# Substitutions in a minibinder against a DUF4097 domain-containing protein

The target was a DUF4097 domain-containing protein from Lachnospiraceae.

Target sequence: MIQVNISLSTGDINFFASVSKLAKIKAITGNIRVENTSAGALDLSVTTGKVTVSGATCRDDITVDVVTGSAYLTDSSCRSVISSGITGSISLNNVIQEVRMDRKNE

Starting minibinder: SDAEIERHVARTRERYREEFAALSPETVERIVAISRRRYRELEEETGGSPLQGDVTINMEIDPNDNVRFRIYVNGELVFRRDPNQ

Folding the sequences together gives this model.
Amino acid sequence: MIQVNISLSTGDINFFASVSKLAKIKAITGNIRVENTSAGALDLSVTTGKVTVSGATCRDDITVDVVTGSAYLTDSSCRSVISSGITGSISLNNVIQEVRMDRKNE
Amino acid sequence: SDAEIERHVARTRERYREEFAALSPETVERIVAISRRRYRELEEETGGSPLQGDVTINMEIDPNDNVRFRIYVNGELVFRRDPNQ
Repeated sequence: MIQVNISLSTGDINFFASVSKLAKIKAITGNIRVENTSAGALDLSVTTGKVTVSGATCRDDITVDVVTGSAYLTDSSCRSVISSGITGSISLNNVIQEVRMDRKNE
Repeated sequence: SDAEIERHVARTRERYREEFAALSPETVERIVAISRRRYRELEEETGGSPLQGDVTINMEIDPNDNVRFRIYVNGELVFRRDPNQ
């Protein structure tokens, strides 16, 4: 049973792993890169910078907080992608979300 | 410390100068204020200067379902966990 909590003031975090629970990854300034990773959930936060997720498989949510900057998620699956921020953008490409709601027009 | 926080803010402003120039001064000040607060919170959590640099985390699962961790900071191995530990 593995939970990961990583926090950095300035710099880049590269995460290539399998964890059974939560991987919480924070940087104040810099980039977070998650590749080829499986987890229960991902909680990714930068204040200024970029978050890139590629090839992630989660049973629960991928939460992305980018106060200013961009987030790019590609080739991933999860329950839901939850995003927040003040400026910038989030882009999803080939991301499968298992949302347990009665919605067909999504 | 205040000196460390100001260096962090200055470095951030320089690294993202173009992005900040596209935002109003008020929005930039709001982002910087969040940066300062989060830096101070991180100082409290670590009891000192926050970690800086590049961090790489690799997890390997061998054929017997044993997990191996390696964590590198600026290319230096700072944490390891081998199977059956």

All structures and binding changes below were predicted by a computer model, and none was measured.

## Proline 50 to arginine

The model's output for proline 50 to arginine was essentially unaltered binding. In a binder loop, Pro50 had rested against target Ser9, which arginine only grazed. Binder Leu51 lost a backbone hydrogen bond to Ser9 while the adjoining strand gained others to target Thr10 and Asp12, perhaps an even trade. The starting design remained the incumbent.

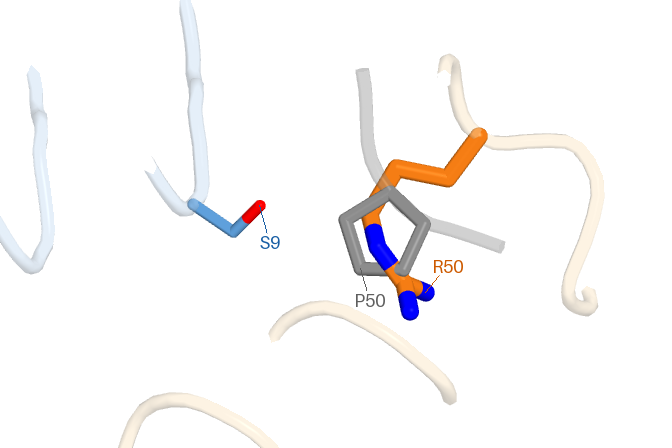
Proline 50 to arginine beside target Ser9, with the old side chain gray, the new one orange and target residues blue. The close-ups each come from a single predicted structure, whose polar contacts are dashed; the description keeps to bonds found in a majority of the models.

## Leucine 42 to arginine

The takeaway for leucine 42 to arginine was that predicted binding held steady. This third-helix position kept its packing against target Leu8 and Ser9 and added Ile28. Arginine's long hydrocarbon stem could plausibly stand in for leucine, but the incumbent stayed.

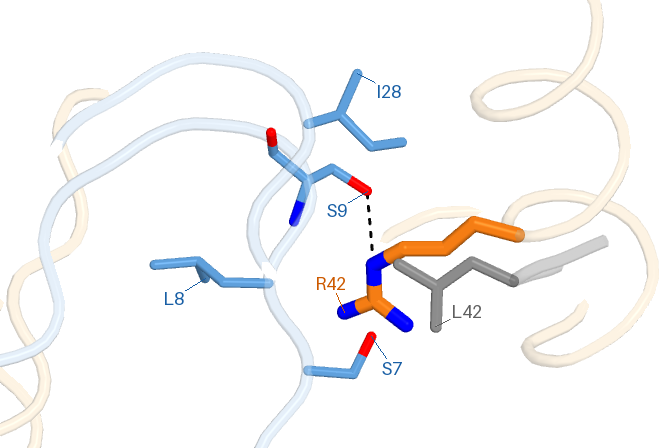
Leucine 42 to arginine with target Ser7, Leu8, Ser9 and Ile28.

## Tyrosine 39 to glutamate, isoleucine 57 to leucine, methionine 59 to lysine

Benchmarked against the incumbent, this design ranked about equally for predicted binding and was not kept. In the third helix, Glu39 still touched target Ile28 and replaced tyrosine's packing on Ser9 with a hydrogen bond. In the first strand, Leu57 traded target Ile6 for Ala17, and Lys59 retained only Ala17 of methionine's partners. Gains may have offset losses.

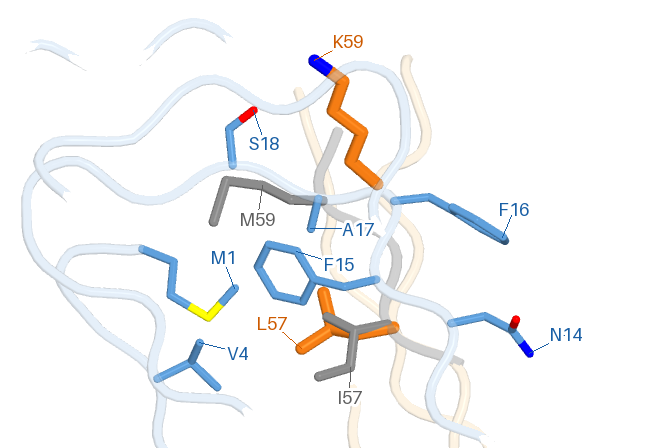
Isoleucine 57 to leucine and methionine 59 to lysine along target Asn14 to Ser18.

## Phenylalanine 20 to asparagine, arginine 30 to phenylalanine, asparagine 58 to threonine

Modeled together, these substitutions appeared to impair binding and were dropped. The binder's helical Phe20 and Arg30 had lain against target Thr48 and Ile86, respectively, while Asn58 on the strand skimmed target Phe16. The variant could not be placed reliably, so its contacts offered no explanation.

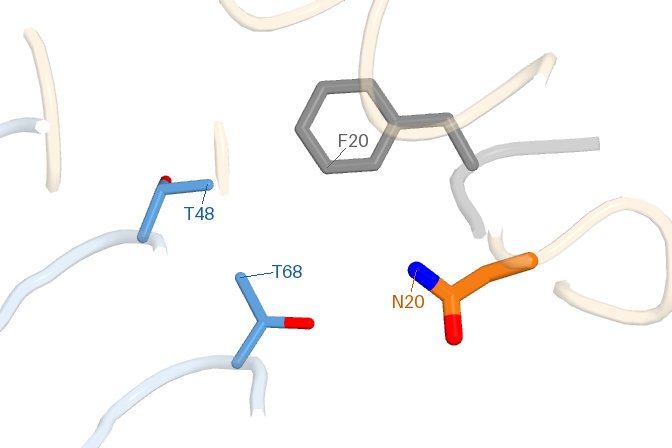
Phenylalanine 20 to asparagine near target Thr48 and Thr68.

## Glutamate 19 to valine, isoleucine 31 to valine

For this pair, the model returned improved binding, making it the new incumbent. In the second helix, Glu19 had lacked a steady partner, and valine just brushed target Thr68. In the third, the smaller Val31 preserved isoleucine's packing against target Val67 and Thr68. Binder Tyr16 also gained a hydrogen bond to target Asn31. Either removing a charge or trimming bulk could have helped.

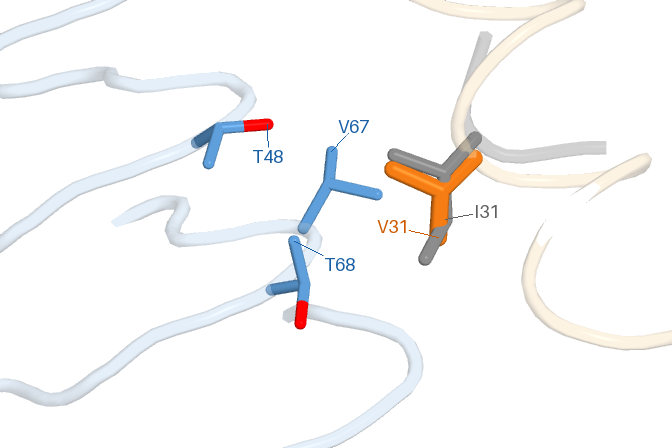
Isoleucine 31 to valine with target Thr48, Val67 and Thr68.

## Aspartate 65 to glycine

With the binder's aspartate 65 changed to glycine, predicted binding improved, and the substitution was carried forward. Neither residue at this second-strand position made steady contact with the target, and elsewhere some packing was lost. The contacts did not explain the gain.

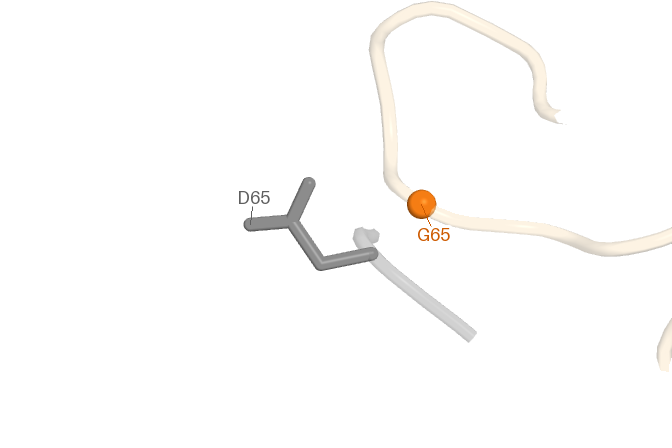
Binder aspartate 65 to glycine, with no target residue near enough to draw.

## Proline 50 to isoleucine

Against the incumbent, the proline 50 to isoleucine design ranked lower for predicted binding. Isoleucine still met target Ser9, but binder Leu51 lost a hydrogen bond to that serine and binder Gln52 left target Thr10. Since arginine had been tolerated, proline itself seemed dispensable; isoleucine's branching may have suited the loop poorly. Proline stayed.

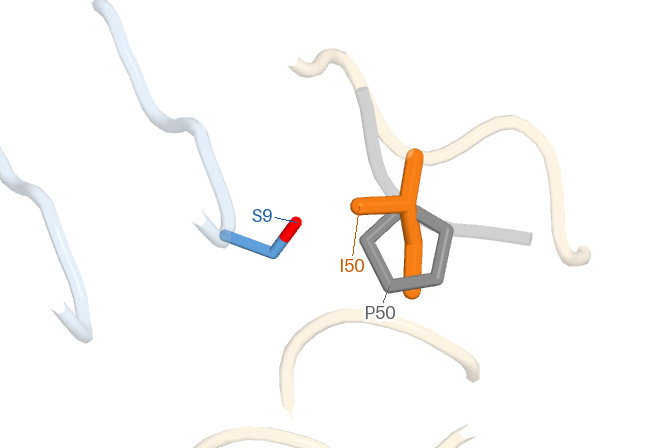
Proline 50 to isoleucine beside target Ser9.

## Valine 55 to alanine

Valine 55 to alanine appeared to weaken binding in the model and was set aside. At the start of the binder's first strand, alanine kept the backbone hydrogen bonds to target Asp12 and Asn14 but no longer reached Leu8. Pairing backbones was probably not enough without a side chain covering that hydrophobic neighbor.

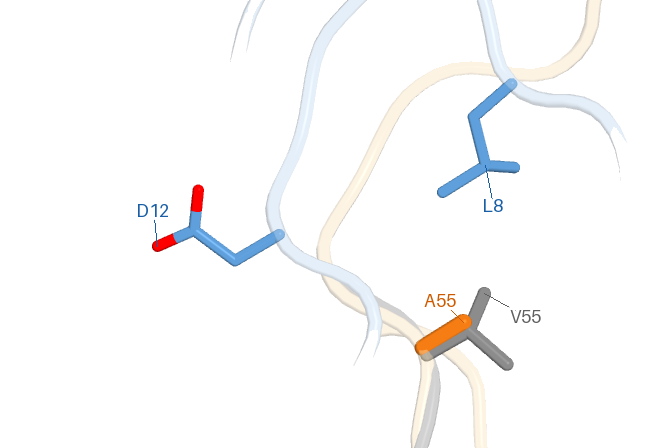
Valine 55 to alanine with target Leu8 and Asp12.

## Histidine 8 to serine, arginine 38 to leucine

The model's output for these substitutions was severely impaired binding, with no dependable pose, and the incumbent stood. His8, in the binder's first helix, had packed against target Ser9 and Ile28 and hydrogen-bonded to Thr10. Arg38, in the third, had touched target Ile28, hydrogen-bonded to Thr47 and formed a salt bridge with Asp65. Serine is much shorter than histidine, and leucine cannot make arginine's polar bonds, so either could have mattered.

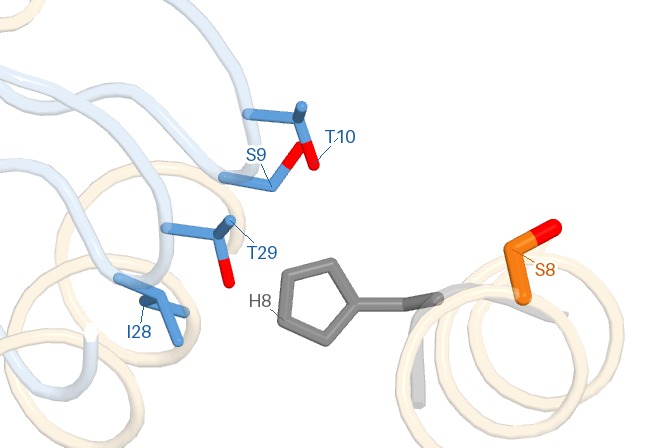
Histidine 8 to serine, laid onto the earlier design's pose, with target Ser9, Thr10, Ile28 and Thr29.

## Leucine 51 to proline

For leucine 51 to proline, the upshot was stronger predicted binding and a new incumbent. Proline kept this binder loop's hydrogen bonds to target Ser9 and added packing against Leu8. Its ring restricts the backbone and may have steadied the loop in a useful shape.

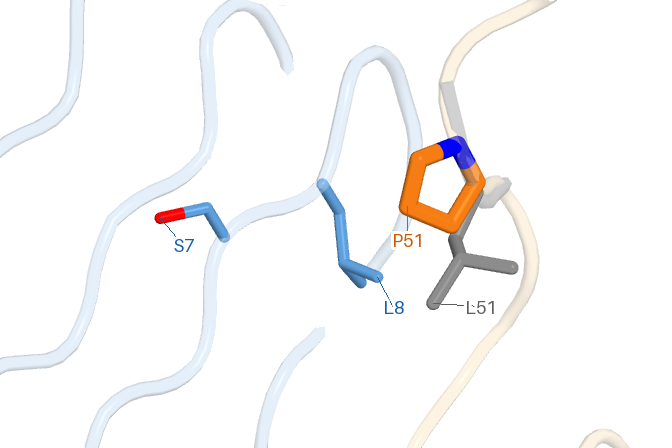
Leucine 51 to proline with target Ser7 and Leu8.

## Aspartate 54 to serine, phenylalanine 69 to isoleucine

This design ranked far below the incumbent for predicted binding and was discarded. Asp54, in the binder loop, had hydrogen-bonded to the backbone of target Asp12 despite their like charges. Serine removed the repulsion but also that bond. In the second strand, Ile69 lost phenylalanine's contact with target Met1. The two effects could not be separated.

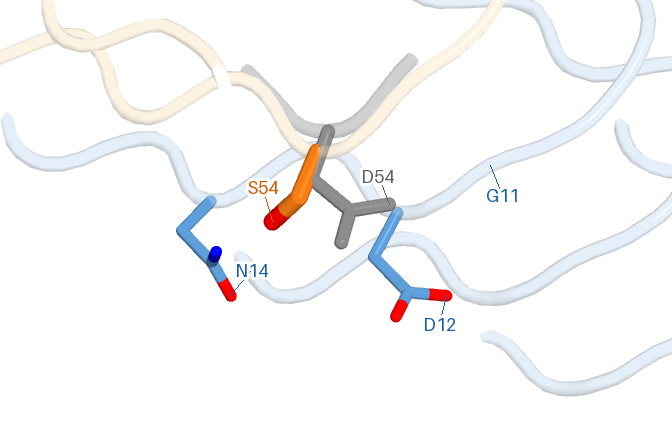
Aspartate 54 to serine with target Gly11, Asp12 and Asn14.

## Arginine 38 to lysine, glutamine 52 to proline

When modeled, this pair appeared to impair binding sharply and was not adopted. Binder Lys38 still touched target Ile28 but lost the bonds to Thr47 and Asp65, suggesting that positive charge could not replace arginine's reach and forked tip. However, Pro52 also gave up glutamine's contact with target Thr10, and binder Pro51 lost a backbone bond to Ser9, so the loop may have contributed.

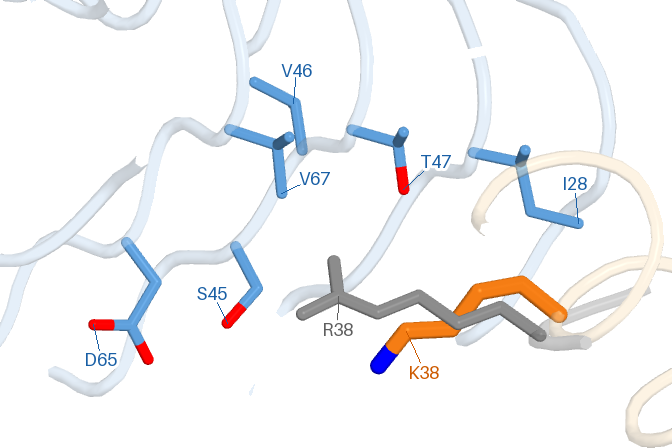
Arginine 38 to lysine with target Ile28, Ser45, Thr47 and Asp65.

## Aspartate 54 to glutamate

The model gave weaker binding for aspartate 54 to glutamate, so aspartate stayed. The longer binder side chain hydrogen-bonded to target Asn14 instead of the Asp12 backbone. Serine had lost the same bond, suggesting that aspartate's short reach was worth more here than relief from a nearby like charge.

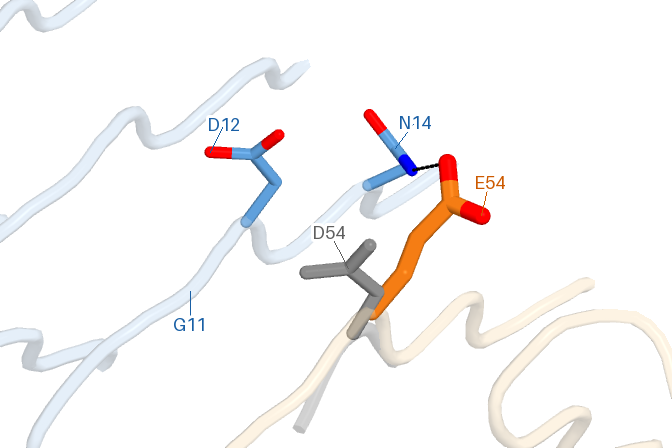
Aspartate 54 to glutamate with target Gly11, Asp12 and Asn14.

## Phenylalanine 20 to asparagine

With phenylalanine 20 to asparagine alone, predicted binding deteriorated greatly, and the incumbent remained. No trustworthy pose emerged. The binder's aromatic ring had covered target Thr48 and may also have supported the binder's helices, roles a small polar amide would fill poorly. This substitution could have accounted for the earlier decline in the design that included it.

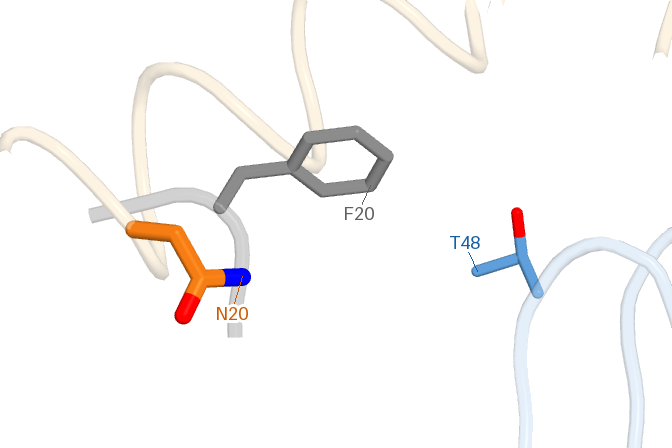
Phenylalanine 20 to asparagine beside target Thr48.

## Arginine 38 to alanine, threonine 56 to glutamate, methionine 59 to leucine

Compared with the incumbent, this design ranked far lower for predicted binding, could not be positioned with confidence and was dropped. Alanine removed the binder arginine that linked target Thr47 and Asp65. On the binder strand, Thr56 had engaged target Asn14 and Phe16, and Met59 had packed against Ala17 and Ser18. Every design replacing Arg38 had fared badly, although none changed it alone.

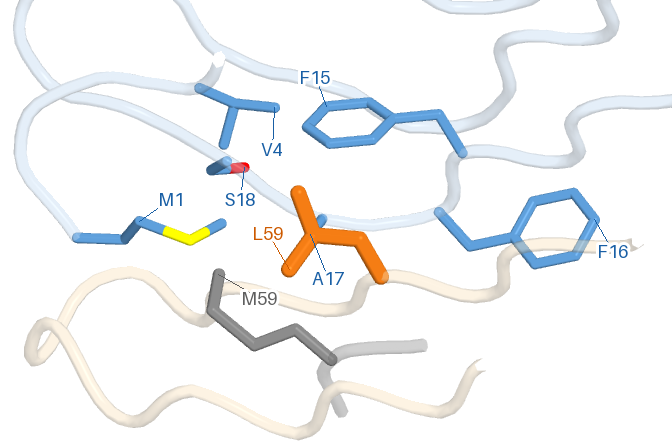
Methionine 59 to leucine, laid onto the earlier design's pose, with target Met1, Val4 and Phe15 to Ser18.

## Valine 31 to methionine

In the model, valine 31 to methionine appeared to weaken binding substantially, and valine was retained. Methionine reached target Ile86 as well as Val67 and Thr68, but binder Arg30 lost Ile86 and binder Ile34 lost target Thr47. The longer side chain may have displaced its helical neighbors at a site that had accommodated valine and isoleucine.

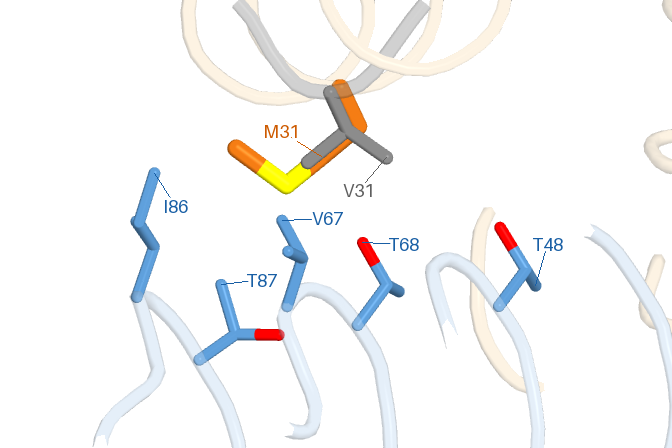
Valine 31 to methionine with target Thr48, Val67, Thr68, Ile86 and Thr87.

## Proline 51 to leucine, valine 55 to threonine, asparagine 74 to aspartate

The model's output for these substitutions was improved binding, and they formed the new incumbent. The restored Leu51 gave up packing on target Leu8 and part of the bonding to Ser9, while loop position 74 remained without a steady partner. Thr55, branched like valine, still covered target Leu8, but its backbone paired with Thr10 and Asp12 instead of Asp12 and Asn14. The binder strand had slid by two residues.

Binder Arg38 and Glu45 also gained hydrogen bonds to target Ser45 and Ser7, respectively, while binder Arg15 lost its salt bridge with target Asp12. The new alignment may explain the gain, though no single substitution could be credited.

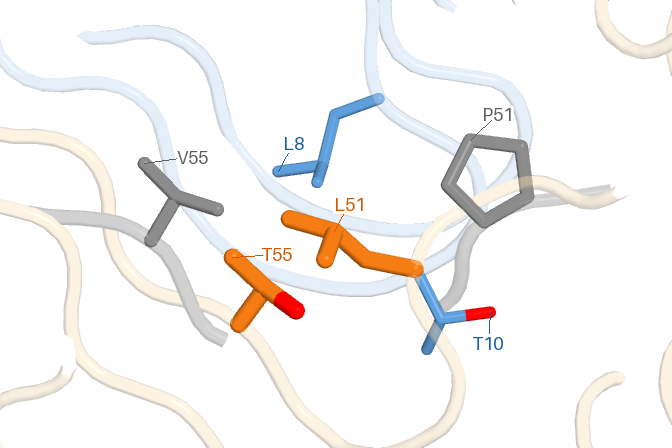
Valine 55 to threonine and proline 51 to leucine with target Leu8 and Thr10, the old binder laid onto the new pose.

## Threonine 12 to aspartate

The takeaway for threonine 12 to aspartate was a steep fall in predicted binding, and it was not kept. This first-helix position retained its hydrogen bond to target Thr29 but lost packing against Thr48, and binder His8 pulled away from target Ser9 and Ile28. Exchanging a methyl-bearing side chain for a charged one probably suited this uncharged patch poorly.

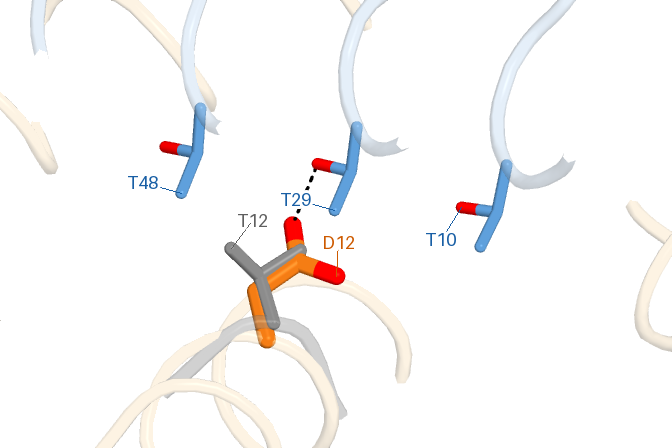
Threonine 12 to aspartate with target Thr10, Thr29 and Thr48.

## Tyrosine 16 to arginine, tyrosine 39 to methionine

Benchmarked against the incumbent, this design ranked far lower for predicted binding, lacked a reliable pose and was set aside. Binder Tyr16, in a loop, had lain across target Thr29, Thr48 and Gly49, and Tyr39 against Ser9 and Ile28. Because an earlier design had tolerated losing Tyr39, the ring at 16 was the likelier loss, though this was unproven.

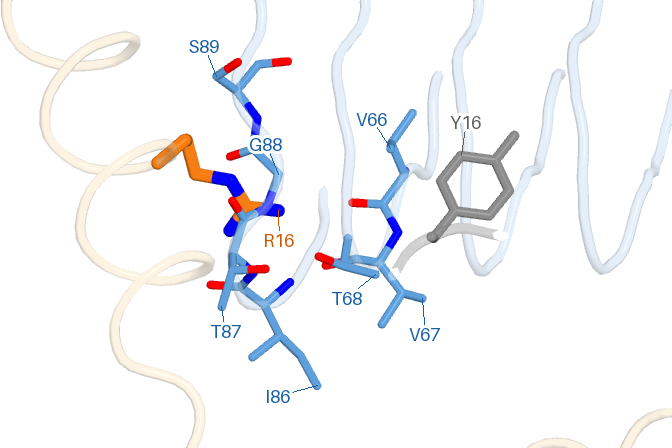
Tyrosine 16 to arginine, laid onto the earlier design's pose, with target Val66 to Thr68 and Ile86 to Ser89.

## The final design

The best design overall came from the set that included valine 55 to threonine. Its predicted binding was far better than the starting design's, with a confidently modeled interface. It carried Val19, Val31, Thr55, Gly65 and Asp74, with position 51 back at leucine.

Final sequence: SDAEIERHVARTRERYREVFAALSPETVERVVAISRRRYRELEEETGGSPLQGDTTINMEIDPNGNVRFRIYVDGELVFRRDPNQ

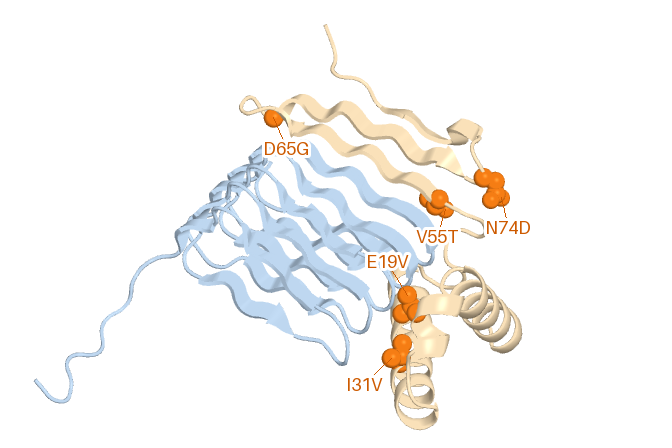
The final complex, with the target pale blue, the binder pale orange and side chains differing from the start as orange spheres.

## What this target wants from a binder

The predictions favored a binder strand, running from Thr55 to Ile61, that paired its backbone with target Thr10 through Ser18. A branched valine or threonine at 55 covered target Leu8, and hydrophobic side chains at binder positions 57, 59 and 61 packed alongside.

On the binder's helical face, they favored aromatic rings at 16 and 20 and an uncharged threonine at 12, all around target Thr48, with a compact branched residue at 31 against target Val67 and Thr68. Binder His8 and Arg38 combined packing on target Ile28 with polar bonds, including the arginine's salt bridge to target Asp65, though neither was tested alone.

The changes to avoid, by these predictions, were aspartate at binder position 12, asparagine at 20, methionine at 31 and, in the earlier strand alignment, isoleucine at 50, glutamate at 54 and alanine at 55. Keeping or adding an individual contact often counted for little when the neighboring residues lost theirs.